Engineer: The target is an ABM domain-containing protein from Actinomycetes: MSEARVRPERFEAFRDFVVSAVRTFPDRHPGLVAHEVLLAPPGTLLYVSRWRSEADLADYAGEHWRDRPVVLPGEDEYLVAPLQVRHFTLTPLN

The starting design is an antibody Fv: VH: QVQLVQSGAEVKKPGASVKVSCKASGYGVEHRPIHWVRQAPGQGLEWMGYIFIRRGDTKYNEKFKGKATMTSDTSASTAYMELSSLRSDDTAVYYCARDEGPLKPFLYWGQGTTVTVSS VL: DIVMTQSPSTLSASVGDRVTITCKASQSIGKFVAWYQQKPGKAPKLLISDATKLQSGVPSRFSGSGSGTEFTLTISSLQPDDFATYFCQQYVQLPDTFGQGTKLEIK

The predicted pose of the binder on its target:
């Protein structure tokens, strides 16, 4: 999970930027199982992704995936603080 | 430093096959895919697909499905691309390339492998 | 597939000239555009990423601009080393696609 603290006046522009980029990820990242963008206007956006394995996540996020977020080009101009990343183990309910 | 070193030039007859290699070295090489890009003589660049060396996951440009087969050898940090049923219009320079992260362009390129198909 | 259309296909210019190369995308691609320089017998070299970001070691006379569907590469004062072929690329949607190229020739 990646959390963005967004400049409120840039929130809709940032949402559109992130959504257009992450829509392409399934083709580029074969280990990506599911992903969602969660919105808490006016200042918070979460990108939540589920991966087939930790190895697939490391292929996406690099060697330091546990504590370093993946940063999109030009993303910092929308943000009031650096991205924060958290990791979870999924327990399926289905 | 990231380096991509490709196999040497190949001359083939129509109907044959060829296998091009791309040896990757440097920091973080196993985490990013190797892309294959074709350039026919005097022409532009065409993306053919990618392979993740470590896991063997591939994605192909539909244009090259059935023509190109990408494989890898994790222990050798090497990506391979095999072209089958060669025709004269498969004559091109074939590059391997690597990005430096998600949604990034190709910063690292191999030197290219010239494949010539002639009677 | 996203079509990248470059113009012009060939550009003749003299040392010291300001030159501009344009690339148009068939749909909006945000800022996910790169520019490459290629010399005969050599692999492409990345000049600019993210429409405007100059790669390390690339001379400051190179610049990029644009967003959405129209992008430009500008060389502010052409040098002898700049005579080459230039390609744009989109890297937002697979298949990645390139412009057909612009050959920059000495006048």
């Amino acid at each position: 999970m990646s959390e963005a603290r967004v400049r409120p006046e840039r929130f809709e522009a940032f949402r559109d930027f992130v959504v257009s980029a992450v829509r392409t990820f399934p083709d580029r990242h074969p280990g990506l199982v599911a992903h969602e963008v969660l919105l808490a206007p006016p200042g918070t956006l979460l990108y939540v992704s589920r991966w087939r394995s930790e190895a697939d996540l490391a292929d996406y996020a690099g060697e330091h995936w546990r504590d370093r977020p993946v940063v999109l080009p030009g993303e910092d101009e929308y943000l009031v603080a650096p991205l924060q990343v958290r990791h979870f183990t999924l327990t399926p309910l289905n | 430093q990231v380096q991509l070193v490709q196999s040497g030039a190949e001359v083939k007859k129509p109907g044959a096959s060829v296998k091009v290699s791309c040896k990757a070295s440097g920091y973080g090489v196993e985490h990013r895919p190797i892309h294959w890009v074709r350039q026919a003589p005097g022409q532009g660049l065409e993306w053919m697909g990618y392979i993740f060396i470590r896991r063997g996951d591939t994605k192909y440009n539909e244009k090259f499905k059935g023509k190109a087969t990408m494989t890898s050898d994790t222990s050798a940090s090497t990506a391979y691309m095999e072209l089958s049923s060669l025709r004269s219009d498969d004559t091109a320079v074939y590059y391997c390339a690597r990005d430096e992260g998600p949604l990034k362009p190709f910063l690292y390129w191999g030197q290219g492998t010239t494949v010539t198909v002639s009677s | 597939d996203i079509v990248m259309t470059q113009s012009p296909s060939t550009l003749s210019a003299s040392v010291g000239d300001r030159v501009t190369i344009t690339c148009k995308a068939s749909q909006s691609i945000g800022k996910f555009v790169a520019w490459y320089q290629q010399k005969p017998g050599k692999a492409p070299k990345l000049l600019i990423s993210d429409a405007t970001k100059l790669q390390s070691g690339v001379p400051s006379r190179f610049s990029g601009s644009g967003s959405g569907t129209e992008f430009t590469l500008t060389i502010s004062s052409l040098q002898p080393d700049d005579f080459a072929t230039y390609f744009c690329q989109q890297y937002v949607q697979l298949p990645d696609t390139f412009g057909q190229g612009t050959k920059l020739e000495i006048k």

How does it sit on the target?

Analyst: All structures and outcomes here are computed, not measured. Numbering is sequential along each chain. Heavy-chain CDR-H1 and CDR-H2 meet a largely charged surface that includes target Asp27, Arg52, Asp56 and Asp59. CDR-H3 lies against target Phe25 and Tyr60, while the light chain reaches target Ala21, Thr24 and Pro73. Both chains contact target Arg28.

Engineer: What does isoleucine in place of light-chain Leu94 do?

Analyst: It ranks about the same, so the start remains the running best. Both isomers rest against target Asp27 and Arg28, suggesting that this CDR-L3 position tolerates different branching.

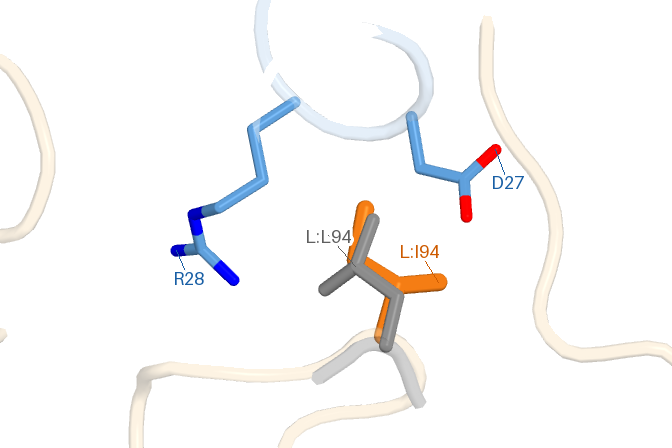
Isoleucine (orange) in place of light-chain Leu94 (gray), with target Asp27 and Arg28 in blue. Each close-up shows one of several predicted models, with close polar atoms joined by dashes; only those that persist from model to model count as bonds in the text.

Engineer: And serine in place of heavy-chain Tyr50?

Analyst: The predicted effect is negative, and tyrosine stays. From CDR-H2, it hydrogen-bonds to the backbone of target Asp27 and leans on target Arg28. Serine cannot be placed reliably, but is probably too short for either job.

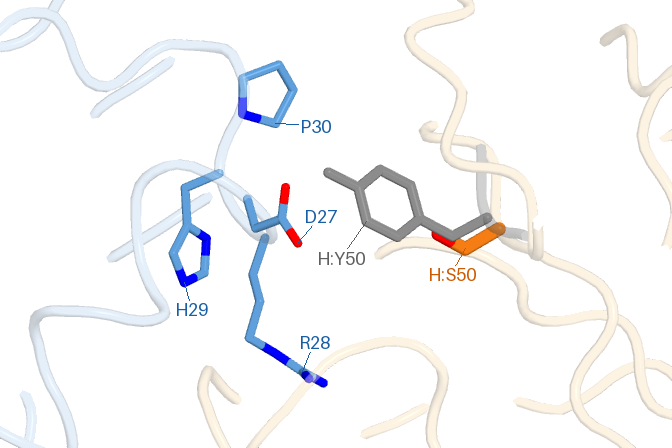
Serine in place of heavy-chain Tyr50, with target Asp27, Arg28, His29 and Pro30.

Engineer: What about phenylalanine in place of both heavy-chain Leu103 and light-chain Val92?

Analyst: That variant is predicted to bind far more tightly and becomes the running best. In CDR-H3, the ring keeps leucine's contacts with target Phe25 and Arg28, gives up Ala21, and adds His29, Tyr60, Leu72 and Pro73. In CDR-L3, the backbone hydrogen bond to target Thr24 persists, and the ring covers target Ser20, Ala21 and Thr24. Burying more nonpolar surface plausibly helps, though neither edit can be credited alone.

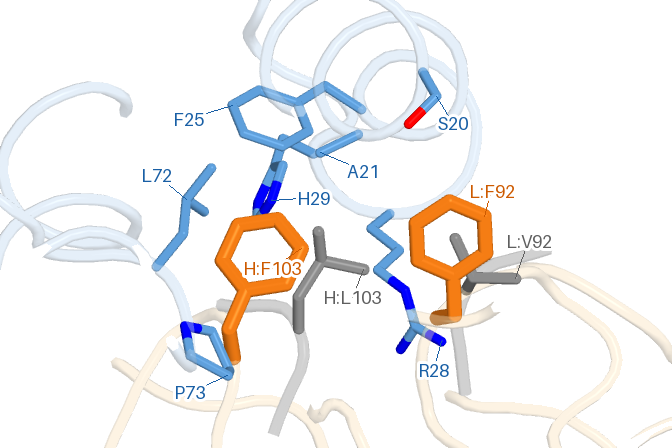
Phenylalanine in place of heavy-chain Leu103 and light-chain Val92, with target residues including Ala21, Phe25 and Leu72.

Engineer: How does tryptophan in place of heavy-chain Phe52 fare?

Analyst: The predicted effect is neutral, and the edit is left out. This CDR-H2 residue already touches target Pro30, and the larger ring also reaches Asp59 without evident benefit.

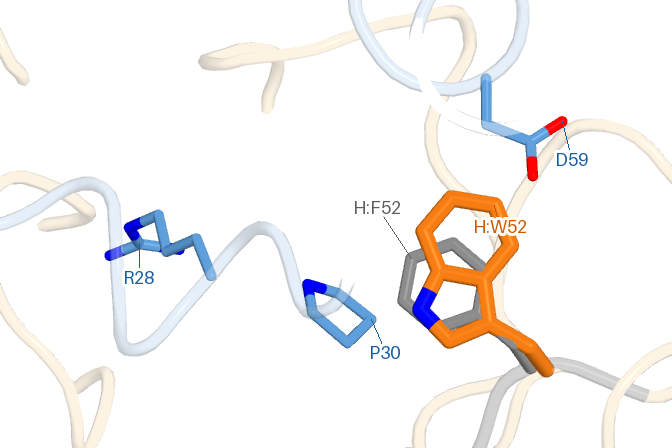
Tryptophan in place of heavy-chain Phe52, with target Arg28, Pro30 and Asp59.

Engineer: And serine in place of heavy-chain Pro102?

Analyst: The modelled interface improves, giving a new running best. Proline in CDR-H3 sits against target Tyr60 and Val70. Serine lets go of Val70 but keeps Tyr60 and hydrogen-bonds to its backbone. That bond may outweigh the lost packing, which includes heavy-chain Tyr50 against target Arg28.

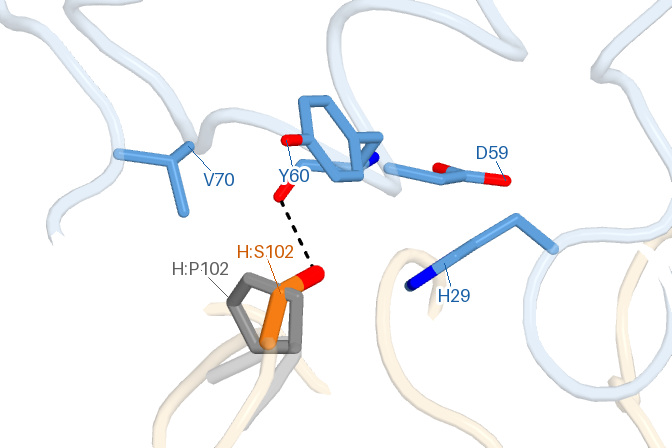
Serine in place of heavy-chain Pro102, with target His29, Asp59, Tyr60 and Val70.

Engineer: What happens with leucine in place of heavy-chain Arg55 and lysine in place of light-chain Asp96?

Analyst: The pair is computed to be strongly unfavorable and is dropped. The arginine, in CDR-H2, forms salt bridges with target Asp56 and Asp59, and the aspartate, in CDR-L3, forms one with target Arg28. Neither replacement has a dependable modelled position. Leucine cannot make those bridges and lysine may repel target Arg28, but the trial does not separate their effects.

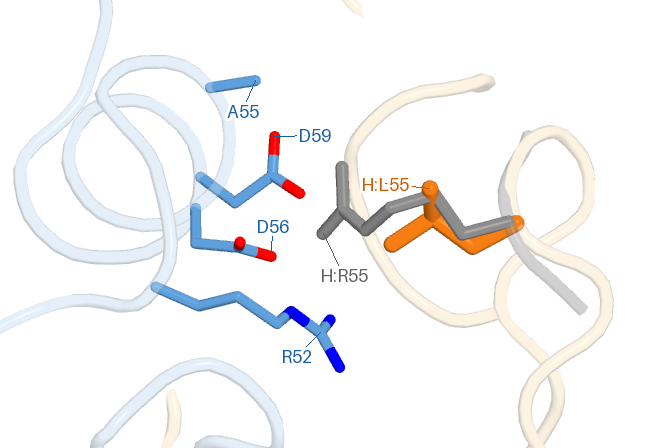
Leucine in place of heavy-chain Arg55, laid onto the earlier design's pose, with target Arg52, Asp56 and Asp59.

Engineer: What does tryptophan in place of heavy-chain Phe52 do on the current running best?

Analyst: Again it ranks about level, so phenylalanine stays. Here both rings touch target Pro30 and Asp59, and the extra bulk finds no new partner.

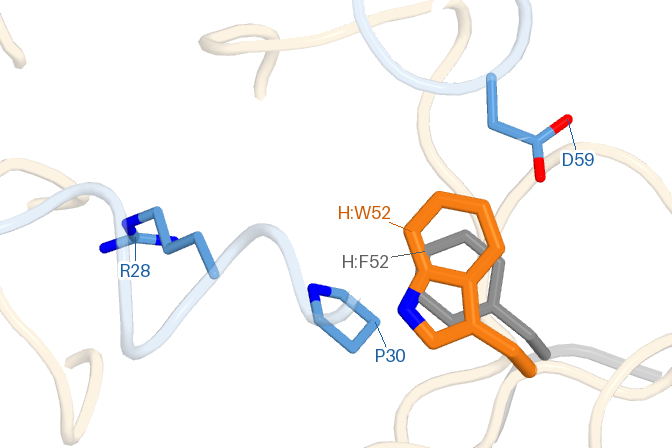
Tryptophan in place of heavy-chain Phe52, alongside target Arg28, Pro30 and Asp59.

Engineer: And isoleucine in place of light-chain Phe32?

Analyst: It is predicted to bind more weakly and is not kept. The CDR-L1 ring spans target Leu72 and Pro73, whereas isoleucine reaches only Pro73, suggesting that a broad side chain suits this nonpolar patch. Contacts elsewhere also disappear, including the salt bridge from heavy-chain Arg54 to target Asp59.

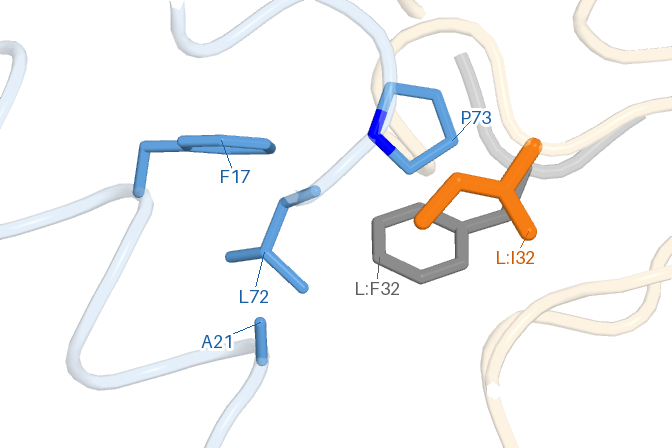
Isoleucine in place of light-chain Phe32, with target Phe17, Ala21, Leu72 and Pro73.

Engineer: How about valine in place of heavy-chain Ser102?

Analyst: It ranks lower, so serine remains. Valine touches target His29, Tyr60 and Val70 but loses the hydrogen bond to the Tyr60 backbone, and heavy-chain Phe103 parts from target Pro73. As with proline, wider packing seems worth less here than that bond.

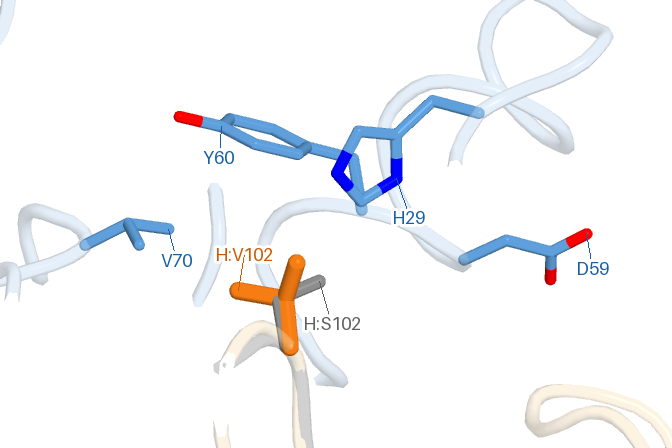
Valine in place of heavy-chain Ser102, with target His29, Asp59, Tyr60 and Val70.

Engineer: What of glycine in place of heavy-chain Arg32, with valine in place of light-chain Leu94?

Analyst: The ranking hardly moves, and neither is carried forward. Valine preserves the contacts with target Asp27 and Arg28. Glycine, in CDR-H1, loses arginine's hydrogen bond to the backbone of target Asp59, and heavy-chain His31 and Arg54 lose their bonds to that residue too. The contacts do not explain why this costs so little.

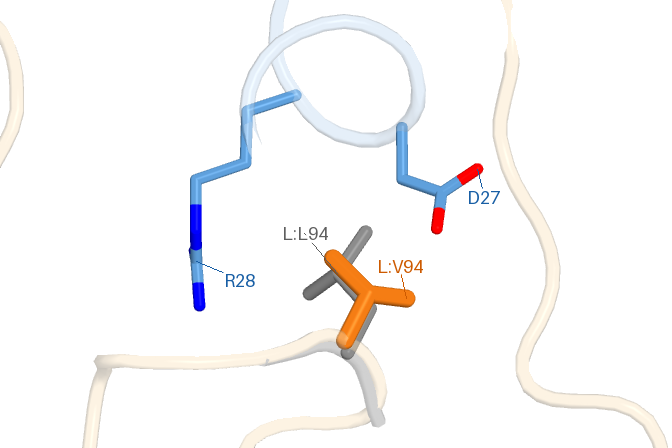
Valine in place of light-chain Leu94, with target Asp27 and Arg28.

Engineer: And phenylalanine in place of light-chain Gly30?

Analyst: This edit is computed to be favorable and joins the running best. Glycine has no consistent partner, while the ring extends from CDR-L1 to target Phe17 and Ser20. Light-chain Phe32 now meets target Phe17 too, and heavy-chain Tyr50 regains target Arg28. The small aromatic cluster may account for the gain.

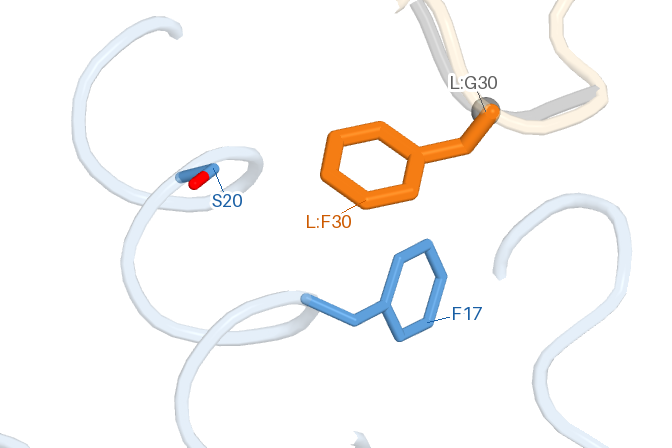
Phenylalanine in place of light-chain Gly30, with target Phe17 and Ser20.

Engineer: What does methionine in place of light-chain Phe30 do?

Analyst: The modelled interface deteriorates, so phenylalanine stays. Methionine still reaches target Phe17 and Ser20 and adds Ala21, but light-chain Phe32 loses target Phe17. A flexible chain probably supports the cluster less well than a flat ring.

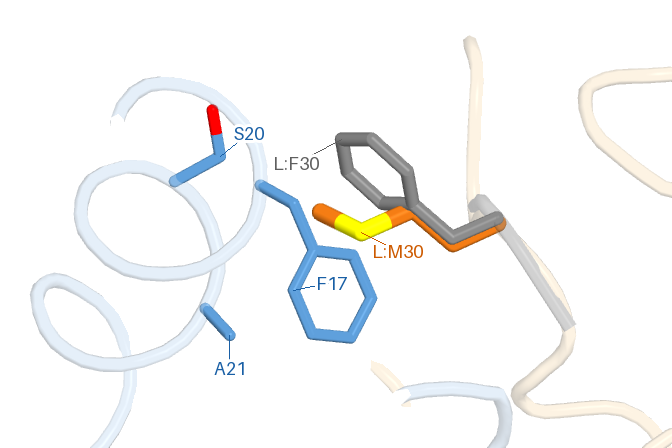
Methionine in place of light-chain Phe30, with target Phe17, Ser20 and Ala21.

Engineer: What about asparagine in place of heavy-chain Arg55, with glutamate in place of heavy-chain Gly101?

Analyst: The predicted effect is positive, and both enter the running best. Glutamate gives CDR-H3 a salt bridge to target Arg68, where glycine has no lasting contact. Asparagine only grazes the target, giving up the bridges to target Asp56 and Asp59 but removing a positive charge near target Arg52. Other contacts shift, with heavy-chain Tyr27 losing its hydrogen bond to target Glu63. The new bridge, reduced repulsion or both could explain the result.

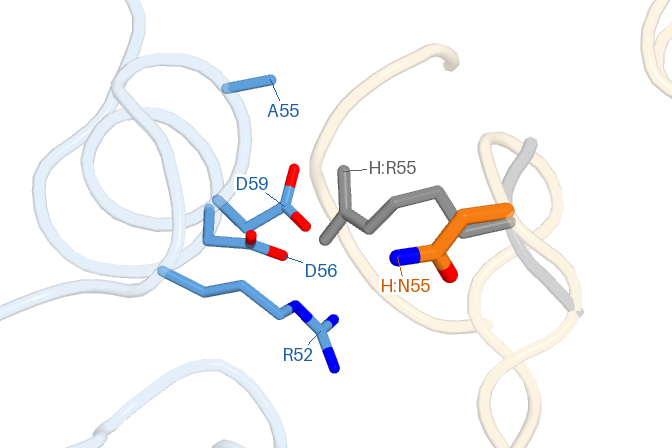
Asparagine in place of heavy-chain Arg55, with target Arg52, Ala55, Asp56 and Asp59.

Engineer: And tryptophan in place of light-chain Phe32?

Analyst: Predicted binding is essentially unchanged, and the running best stands. Tryptophan keeps target Phe17, Leu72 and Pro73, adding Ala21 and a hydrogen bond to the Pro73 backbone. Light-chain Lys31 loses target Pro73, which may offset those additions.

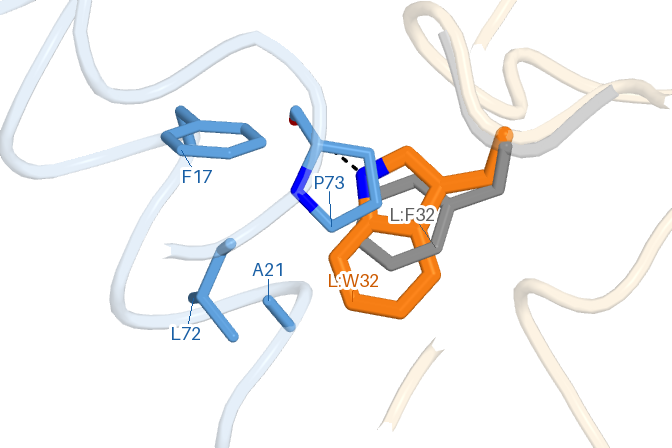
Tryptophan in place of light-chain Phe32, with target Phe17, Ala21, Leu72 and Pro73.

Engineer: How does asparagine in place of heavy-chain Lys59 fare?

Analyst: It ranks about the same, so lysine is retained in CDR-H2. Packing and a salt bridge with target Asp27 give way to a hydrogen bond to its backbone, while heavy-chain Tyr27 bonds to target Glu63 again. The exchange appears roughly even.

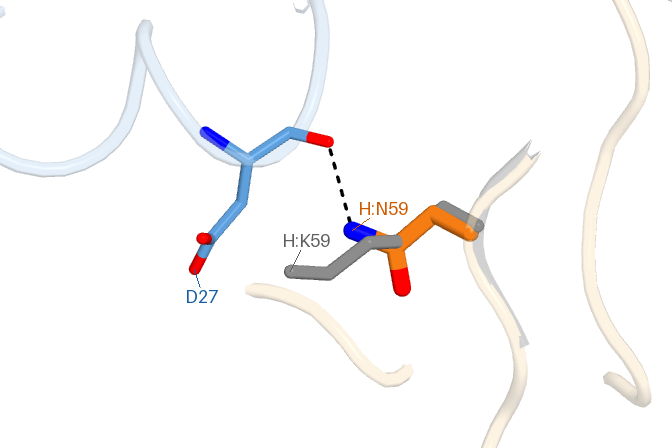
Asparagine in place of heavy-chain Lys59, with target Asp27.

Engineer: And histidine in place of heavy-chain Ser102, with leucine in place of light-chain Asp96?

Analyst: The variant is predicted to bind more weakly, and neither edit is kept. Histidine lies against target Tyr60 and Val70 without serine's hydrogen bond. Leucine scarcely reaches target Arg28 and cannot replace aspartate's salt bridge. Either loss, or both, could be responsible.

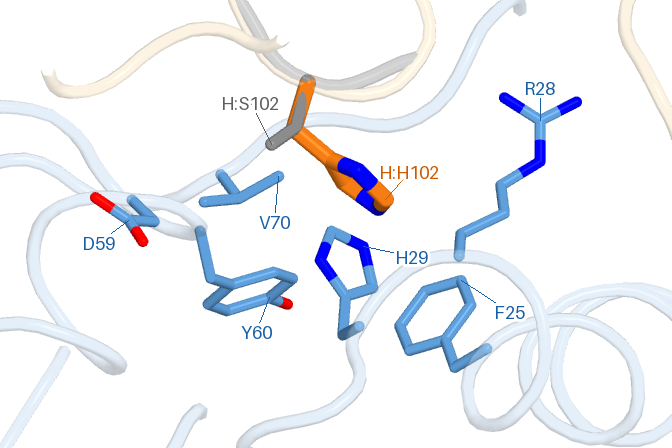
Histidine in place of heavy-chain Ser102, with target residues including His29, Tyr60 and Val70.

Engineer: Which design is best overall?

Analyst: This one, which ranks far higher than the start: VH: QVQLVQSGAEVKKPGASVKVSCKASGYGVEHRPIHWVRQAPGQGLEWMGYIFIRNGDTKYNEKFKGKATMTSDTSASTAYMELSSLRSDDTAVYYCARDEESFKPFLYWGQGTTVTVSS VL: DIVMTQSPSTLSASVGDRVTITCKASQSIFKFVAWYQQKPGKAPKLLISDATKLQSGVPSRFSGSGSGTEFTLTISSLQPDDFATYFCQQYFQLPDTFGQGTKLEIK

It carries heavy-chain Asn55, Glu101, Ser102 and Phe103, and light-chain Phe30 and Phe92. Its interface is predicted with confidence.

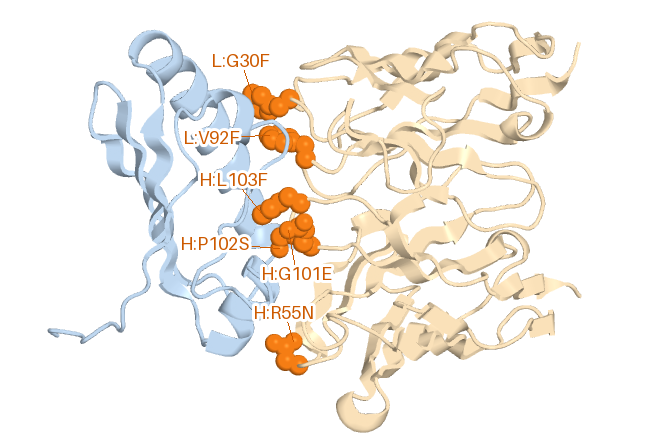
The whole final complex, with the target pale blue, the binder pale orange and side chains that differ from the start as orange spheres.

Engineer: What does this target want from a binder?

Analyst: The predictions favor aromatic rings over its nonpolar surface: phenylalanine at light-chain 30 against target Phe17, and phenylalanine or tryptophan at light-chain 32 over target Leu72 and Pro73. Phenylalanines at heavy-chain 103 and light-chain 92, around target Phe25 and Ala21, together give the largest predicted gain.

They also favor well-placed polar groups: serine at heavy-chain 102 and tyrosine at heavy-chain 50, both bonding to the target backbone. Acids at light-chain 96 and heavy-chain 101 appear to suit target Arg28 and Arg68, although that evidence, like the case for asparagine at heavy-chain 55, comes only from paired edits.

Heavy-chain 52 and 59 and light-chain 94 tolerate the replacements tried. The predictions argue against giving up the rings at heavy-chain 50 or light-chain 30 and 32, against trading the hydrogen bond at heavy-chain 102 for bulk, and probably against a positive charge facing target Arg28.